# Designing a nanobody against an activator of Hsp90 ATPase-like protein

The target is an activator of Hsp90 ATPase-like protein from Bacteroidota.

Target sequence: METETKNYTFSFESSQTPQTIFETLIDVRKWWVGLFDEDIQGNSDILYEEFTFRAGDGIHYSRQQLNDLIHNQKVFWKVTESYHSFIEKTDEWTNTKFGFEISKEGDKSKVTFTHYGLVPKFECYNDCSSAWTQYLEILAEKLK

Starting nanobody, numbered sequentially rather than by an antibody scheme: EVQLVESGGGLVQAGGSLRLSCVASGIDLSNNMVAWYRQPPGNERDWVATIGNLFIVYADSVKGRFTVSRDNAKNTLYLQMNSLEPEDTATYYCWDMDNNIWGQGTLVTVSS

A model of the two together, with the target as the first chain:
């Protein structure tokens, strides 16, 4: 019942420093690639600048702005525009936000991804969460 | 035990057709995101197509020639390959993205 409103989240541990993790995460070309012939244009790593993400033959298009940033700790983008060609509410990602928080836990860091607004009632939830999980499992392996 | 088993590969002349199958056991494919990949001889694995809950999407190189379908009653994913070209020669794999499980692959050889 409570899980029906829970935002998508994924956590992993890393033996890398918070700085190395942060430098990887803020450059989306290092992790948001490799599954659907993605095309990323613009800058993900400059505060208030935007980038676009296009997957497959345009089944997913979104535009994100970096707008919540704490060096080595936190990086979040707001989705300012979106289009998912396979659902009726094609722009349901618009005004959501996603990103990472990094915390030091002993000799390791904990990295938590959250997509605020991506909840089970979204039409795309099953497909979007499956894709997120696969990108993030690959990222976790890269940063282990 | 969870398995994906591809079949239907073989030798075919250019311009011909083949239908590949990927049969799942131990898991239910009906709600999963499942993909076809291929590995040409001596090359890296390339994406071919993905079927999700609400979409099917194809790589540009196969669009219009290949069709993915899913038979939930048989727990099987299909790849219909038409107008085959020698460049389509590869080992074809299915991948259950939700469970991160790959099949063993099936070899397709397209002769000129």
């Amino acid at each position: 019942m409570e899980t029906e409103t829970k935002n998508y989240t994924f956590s992993f541990e890393s033996s890398q420093t918070p700085q190395t993790i942060f430098e990887t995460l803020i450059d989306v070309r290092k992790w948001w690639v490799g599954l659907f012939d993605e095309d990323i244009q613009g800058n993900s790593d400059i505060l208030y600048e935007e980038f676009t993400f296009r997957a497959g033959d345009g089944i997913h298009y979104s535009r994100q702005q970096l707008n919540d940033l704490i060096h080595n700790q936190k990086v979040f983008w707001k989705v300012t525009e979106s289009y998912h060609s396979f659902i009726e509410k094609t722009d349901e990602w618009t005004n959501t936000k996603f990103g990472f928080e990094i915390s030091k836990e002993g000799d390791k860091s904990k990295v938590t991804f959250t997509h605020y607004g991506l909840v089970p009632k979204f039409e795309c939830y099953n497909d979007c969460s499956s894709a997120w999980t696969q990108y993030l499992e690959i990222l976790a392996e890269k940063l282990k | 035990e969870v398995q994906l088993v591809e079949s239907g590969g073989g030798l075919v002349q250019a311009g011909g057709s083949l239908r590949l199958s990927c049969v799942a056991s131990g898991i239910d494919l009906s709600n999963n995101m499942v993909a076809w990949y291929r590995q040409p001889p001596g090359n890296e694995r390339d994406w071919v197509a993905t079927i999700g809950n609400l979409f099917i999407v194809y790589a540009d190189s196969v669009k219009g020639r290949f069709t993915v379908s899913r038979d939930n009653a048989k727990n099987t994913l299909y790849l219909q390959m038409n107008s085959l070209e020698p460049e389509d020669t590869a080992t074809y794999y299915c991948w259950d993205m939700d469970n991160n499980i790959w099949g063993q692959g099936t070899l397709v050889t397209v002769s000129s």

All structures and binding effects described here are computed, and none has been tested by experiment.

Variant 1. Given the M97A swap in CDR3, the binder is predicted to bind worse than the starting design. Its M97 lies against target F36 and Q134, whereas alanine reaches only Q134. New contacts elsewhere, from binder W47 to target L35 and binder N100 to target E137, do not compensate. Leaving the F36 ring less covered is a plausible cost.

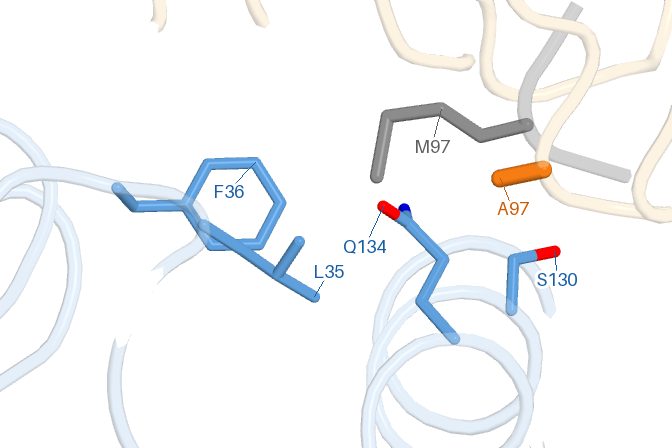
M97A is shown with the old side chain in gray, the new one in orange, and target L35, F36, S130 and Q134 in blue. Each close-up shows one of several predicted models, with close polar atoms joined by dashes; some don't hold up in repeat predictions, and the text doesn't count them.

Variant 2. For F55D in CDR2, the predicted result is a large loss of binding relative to the parent sequence, meaning the best design so far. Binder F55 nestles against target I59, F86 and D127. The variant cannot be placed on the target reliably, so its contacts are unknown, but aspartate would put a negative charge beside two hydrophobic side chains and another acid.

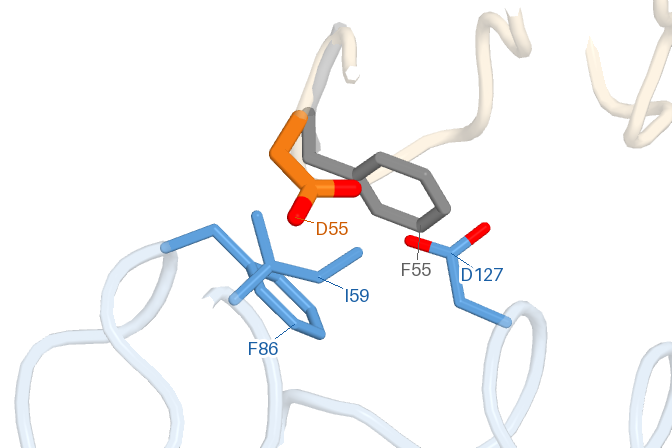
The F55D variant is laid onto the parent's pose beside target I59, F86 and D127.

Variant 3. With L54I in CDR2, modeled binding is essentially preserved. Both leucine and isoleucine touch target F86 and hydrogen-bond through their backbone to target D127. The two equally sized hydrophobic residues appear interchangeable here, and the parent sequence keeps leucine.

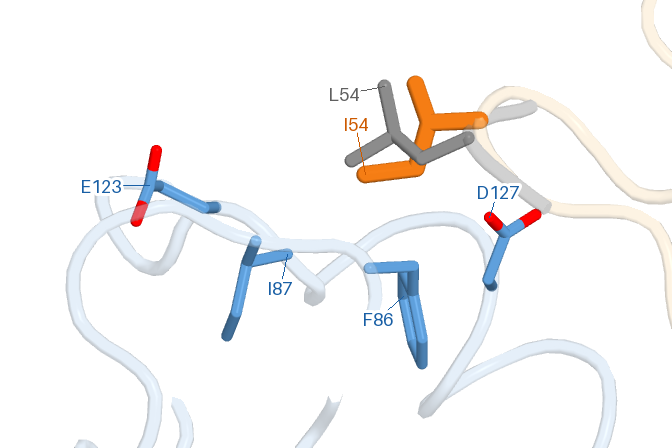
L54I is shown beside target F86, I87, E123 and D127.

Variant 4. Against the target, the L54Y form is predicted to perform far worse than the parent sequence. Tyrosine still meets target F86, but the backbone hydrogen bond to target D127 disappears. The larger side chain may push the loop out of position, and a new backbone bond from binder M97 to target Q134 does not rescue it.

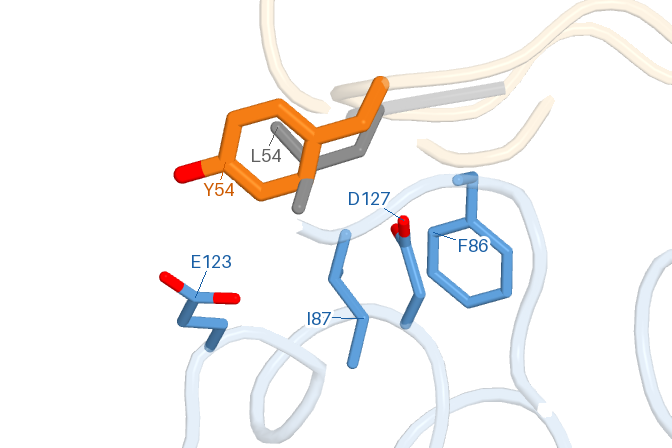
L54Y is shown with target F86, I87, E123 and D127.

Variant 5. After M97F, the binder is predicted to bind tighter. Phenylalanine keeps methionine's contacts with target F36 and Q134 and adds L35, suggesting that a broad, rigid ring fills this largely hydrophobic patch better. Nearby, binder W95 trades its L35 contact for a hydrogen bond to Q134, while binder W47 reaches L35 and binder M33 reaches target A131. M97F enters the parent sequence.

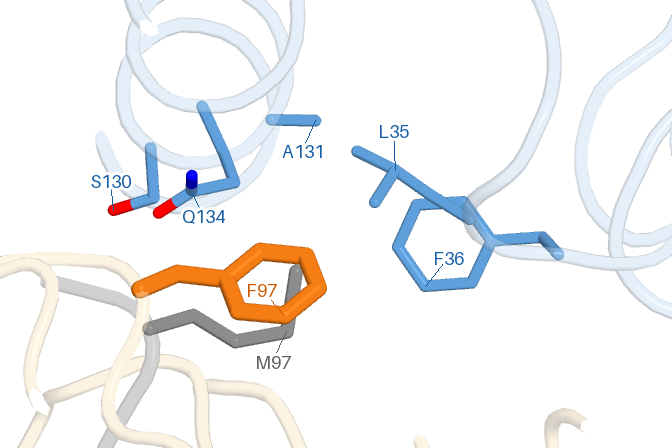
M97F is shown among target L35, F36, S130, A131 and Q134.

Variant 6. The F97K swap is predicted to be strongly affinity-reducing. Lysine retains target Q134 but gives up L35 and F36, probably because a charged, flexible chain suits their nonpolar surfaces poorly. Hydrogen bonds also vanish elsewhere, from binder Y37 to the target L35 backbone and from the binder N53 side chain to target D127.

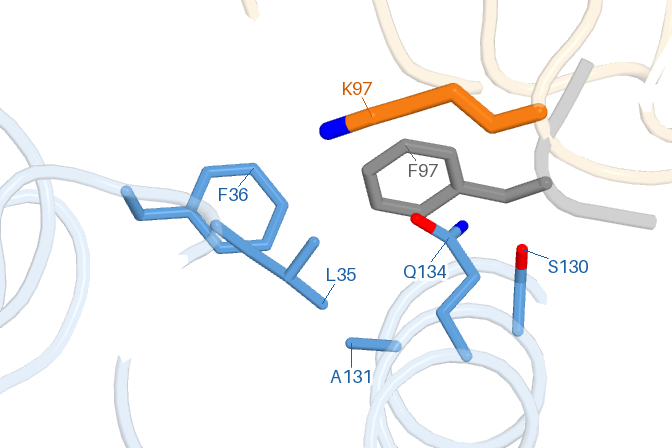
F97K is shown with target L35, F36, S130, A131 and Q134.

Variant 7. If the binder is given N53R in CDR2, it is expected to bind the target better. Asparagine engages only target D127. Arginine keeps the backbone hydrogen bond to that residue, forms a salt bridge with it, rests against target N126, and hydrogen-bonds to both the N126 backbone and target S130. This network appears to outweigh losses elsewhere, including the contact between binder M33 and target F36. N53R joins M97F in the parent sequence.

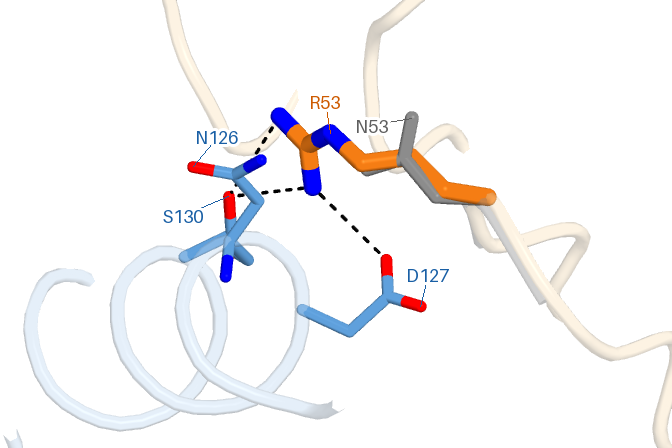
N53R is shown beside target N126, D127 and S130.

Variant 8. For F97L, the computed result is a loss of binding relative to the parent sequence. Binder F97 now touches target L35, F36, S130 and Q134. Leucine holds only the packing and backbone hydrogen bond with Q134. Hydrophobicity alone therefore seems insufficient without the ring's reach and shape.

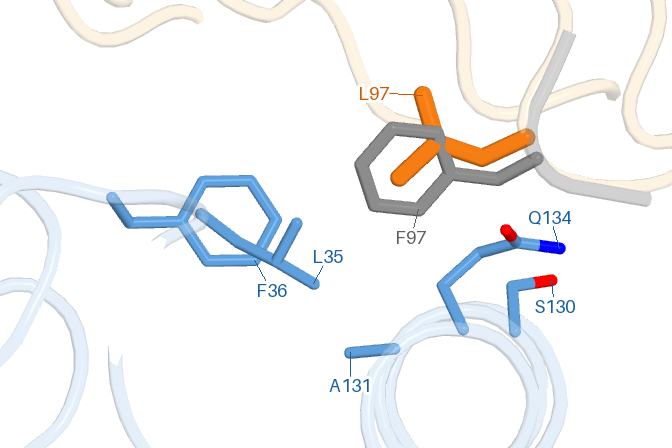
F97L is shown among target L35, F36, S130, A131 and Q134.

Variant 9. With D98F in CDR3, predicted binding is greatly diminished. Aspartate hydrogen-bonds to target S130, while phenylalanine can only lean against it. Binder M33 also loses its S130 contact, and binder R53 loses its bond to the target N126 backbone. The bulky ring seems to disturb a polar network extending beyond its own position.

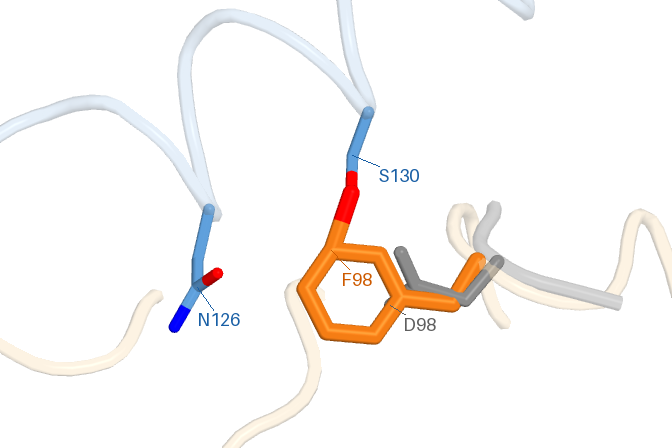
D98F is shown next to target N126 and S130.

Variant 10. The L54V form is expected to perform worse against the target than the parent sequence. Like leucine, valine touches target F86 and makes the backbone bond to target D127, so the contacts do not explain the decline. The shorter side chain may cover F86 less fully.

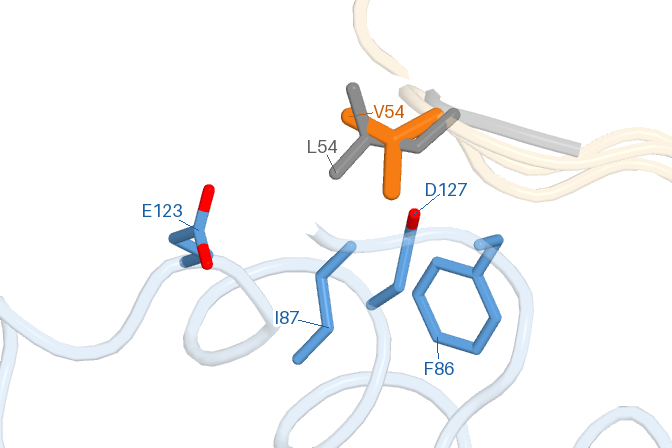
L54V is shown beside target F86, I87, E123 and D127.

Variant 11. After R53K, the binder is predicted to bind more loosely. Lysine keeps the contact with target N126 and the backbone bond to target D127, but loses the salt bridge and the hydrogen bonds to target S130 and the N126 backbone. Both residues are positive, so arginine's advantage probably lies in its flat guanidinium group, which can donate hydrogen bonds in several directions.

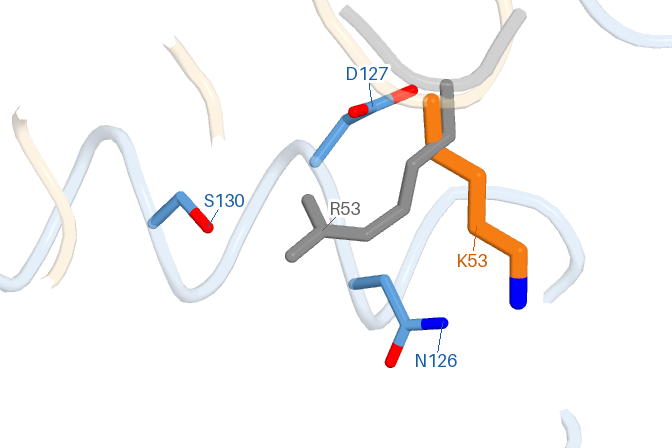
R53K is shown with target N126, D127 and S130.

Variant 12. F55Y is classed by the prediction as sharply affinity-reducing. Tyrosine meets target I59, F86 and D127 just as phenylalanine does, leaving the loss unexplained by contacts. One possibility is that the added hydroxyl is shielded from water without finding a hydrogen-bond partner.

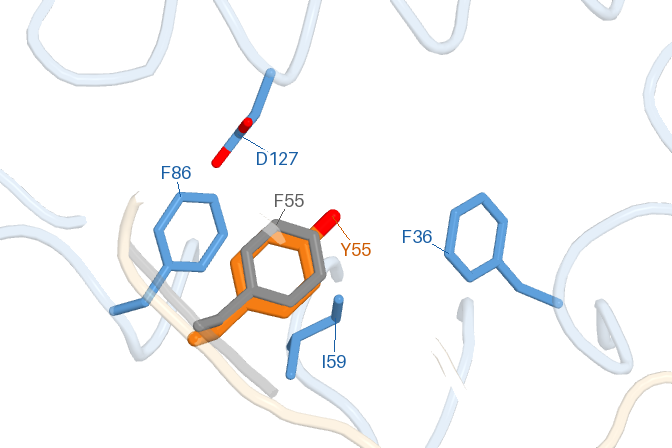
F55Y is shown among target F36, I59, F86 and D127.

Variant 13. Given V57A in CDR2, the binder is expected to bind better. Valine touches target G56 and I59, while alanine touches target D57 and I59. Binder Y58 gains a backbone hydrogen bond to target D57, and binder D60 no longer sits close to that like charge. The smaller side chain may let this stretch settle more favorably against the target loop. V57A is carried forward with M97F and N53R.

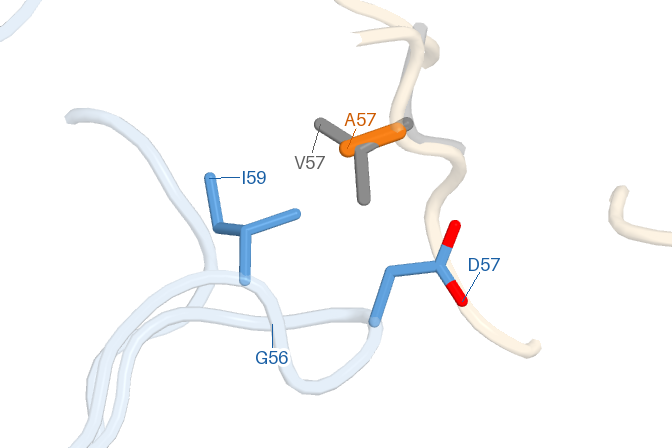
The binder's V57A swap is shown beside target G56, D57 and I59.

Variant 14. For N100S in CDR3, predicted binding comes out about level with the parent sequence. Asparagine rests against target Q134, whereas serine hydrogen-bonds to target Q134 and E137. The new bonds may merely replace ones these groups would make with water. The parent sequence keeps N100.

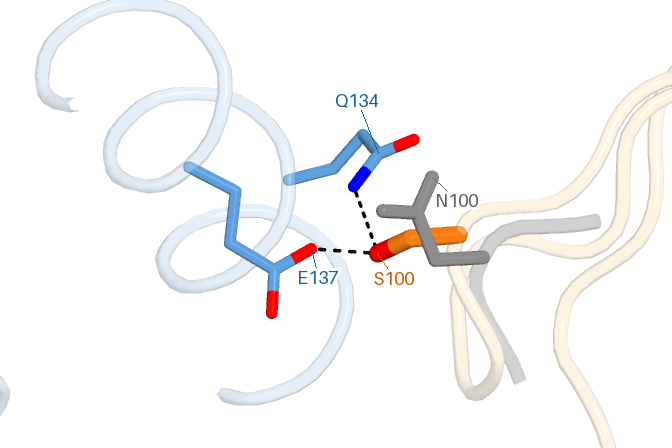
N100S is shown next to target Q134 and E137.

Variant 15. With A57W, modeled binding falls steeply. Alanine's contacts with target D57 and I59 give way to tryptophan's with target F36, G56 and I59. Binder Y58 loses its backbone bond to target D57, and binder F97 loses touch with target S130. Together with the valine comparison, this suggests that bulk here hinders a close fit.

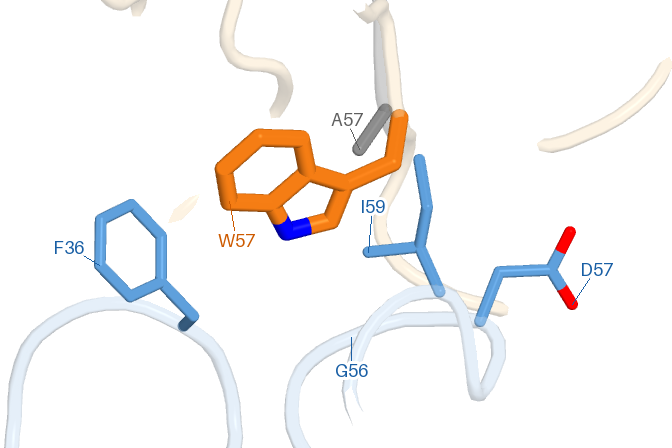
The binder's A57W swap is shown with target F36, G56, D57 and I59.

Variant 16. Against the target, the L54F form is predicted to perform worse than the parent sequence. Phenylalanine preserves leucine's contact with target F86 and its backbone bond to target D127. Neighboring binder R53, however, loses its salt bridge and packing with D127 and its bond to the target N126 backbone. The ring seems to fit at its neighbor's expense.

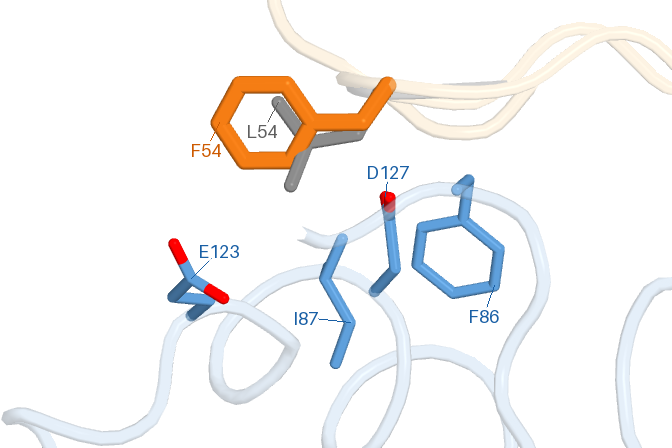
L54F is shown beside target F86, I87, E123 and D127.

The best design overall is variant 13, which combines N53R, V57A and M97F. It is predicted to bind far better than the starting nanobody, and its interface is modeled with confidence.

Final sequence: EVQLVESGGGLVQAGGSLRLSCVASGIDLSNNMVAWYRQPPGNERDWVATIGRLFIAYADSVKGRFTVSRDNAKNTLYLQMNSLEPEDTATYYCWDFDNNIWGQGTLVTVSS

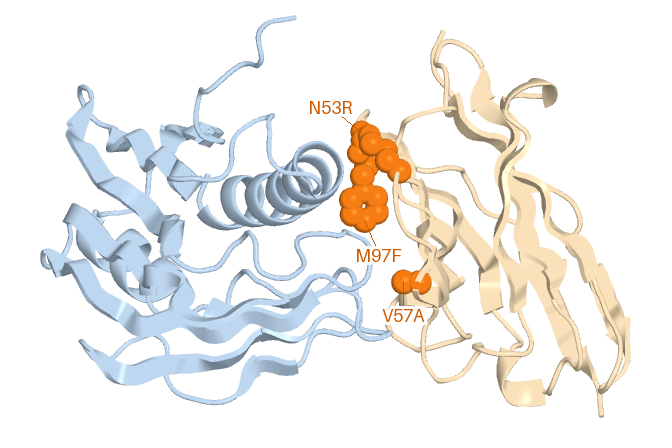
The final complex is shown with the target in pale blue, the binder in pale orange, and the side chains changed by N53R, V57A and M97F as orange spheres.

For this target, the predictions favor a phenylalanine on each of two hydrophobic patches. Binder F97 covers target L35 and F36 and extends to Q134, while binder F55 lies against target I59 and F86. Beside F55, binder position 54 does best with a medium aliphatic side chain, leucine or isoleucine.

The favored polar contacts center on target N126, D127 and S130, with arginine at binder position 53 engaging all three and aspartate at 98 bonding to S130. A small alanine is preferred at binder position 57, apparently helping the backbone of binder Y58 reach target D57. Binder M33, Y37, W47, T50, K63 and W95 also contact the target, but their preferences are untested. Binder position 100 accepts asparagine or serine.

The predictions disfavor alanine, leucine or lysine at binder position 97, aspartate or tyrosine at 55, valine or an aromatic ring at 54, and bulky rings at 57 or 98. Even conservative swaps such as R53K and F55Y weaken modeled binding, so shape and hydrogen-bond geometry appear to matter alongside charge and hydrophobicity.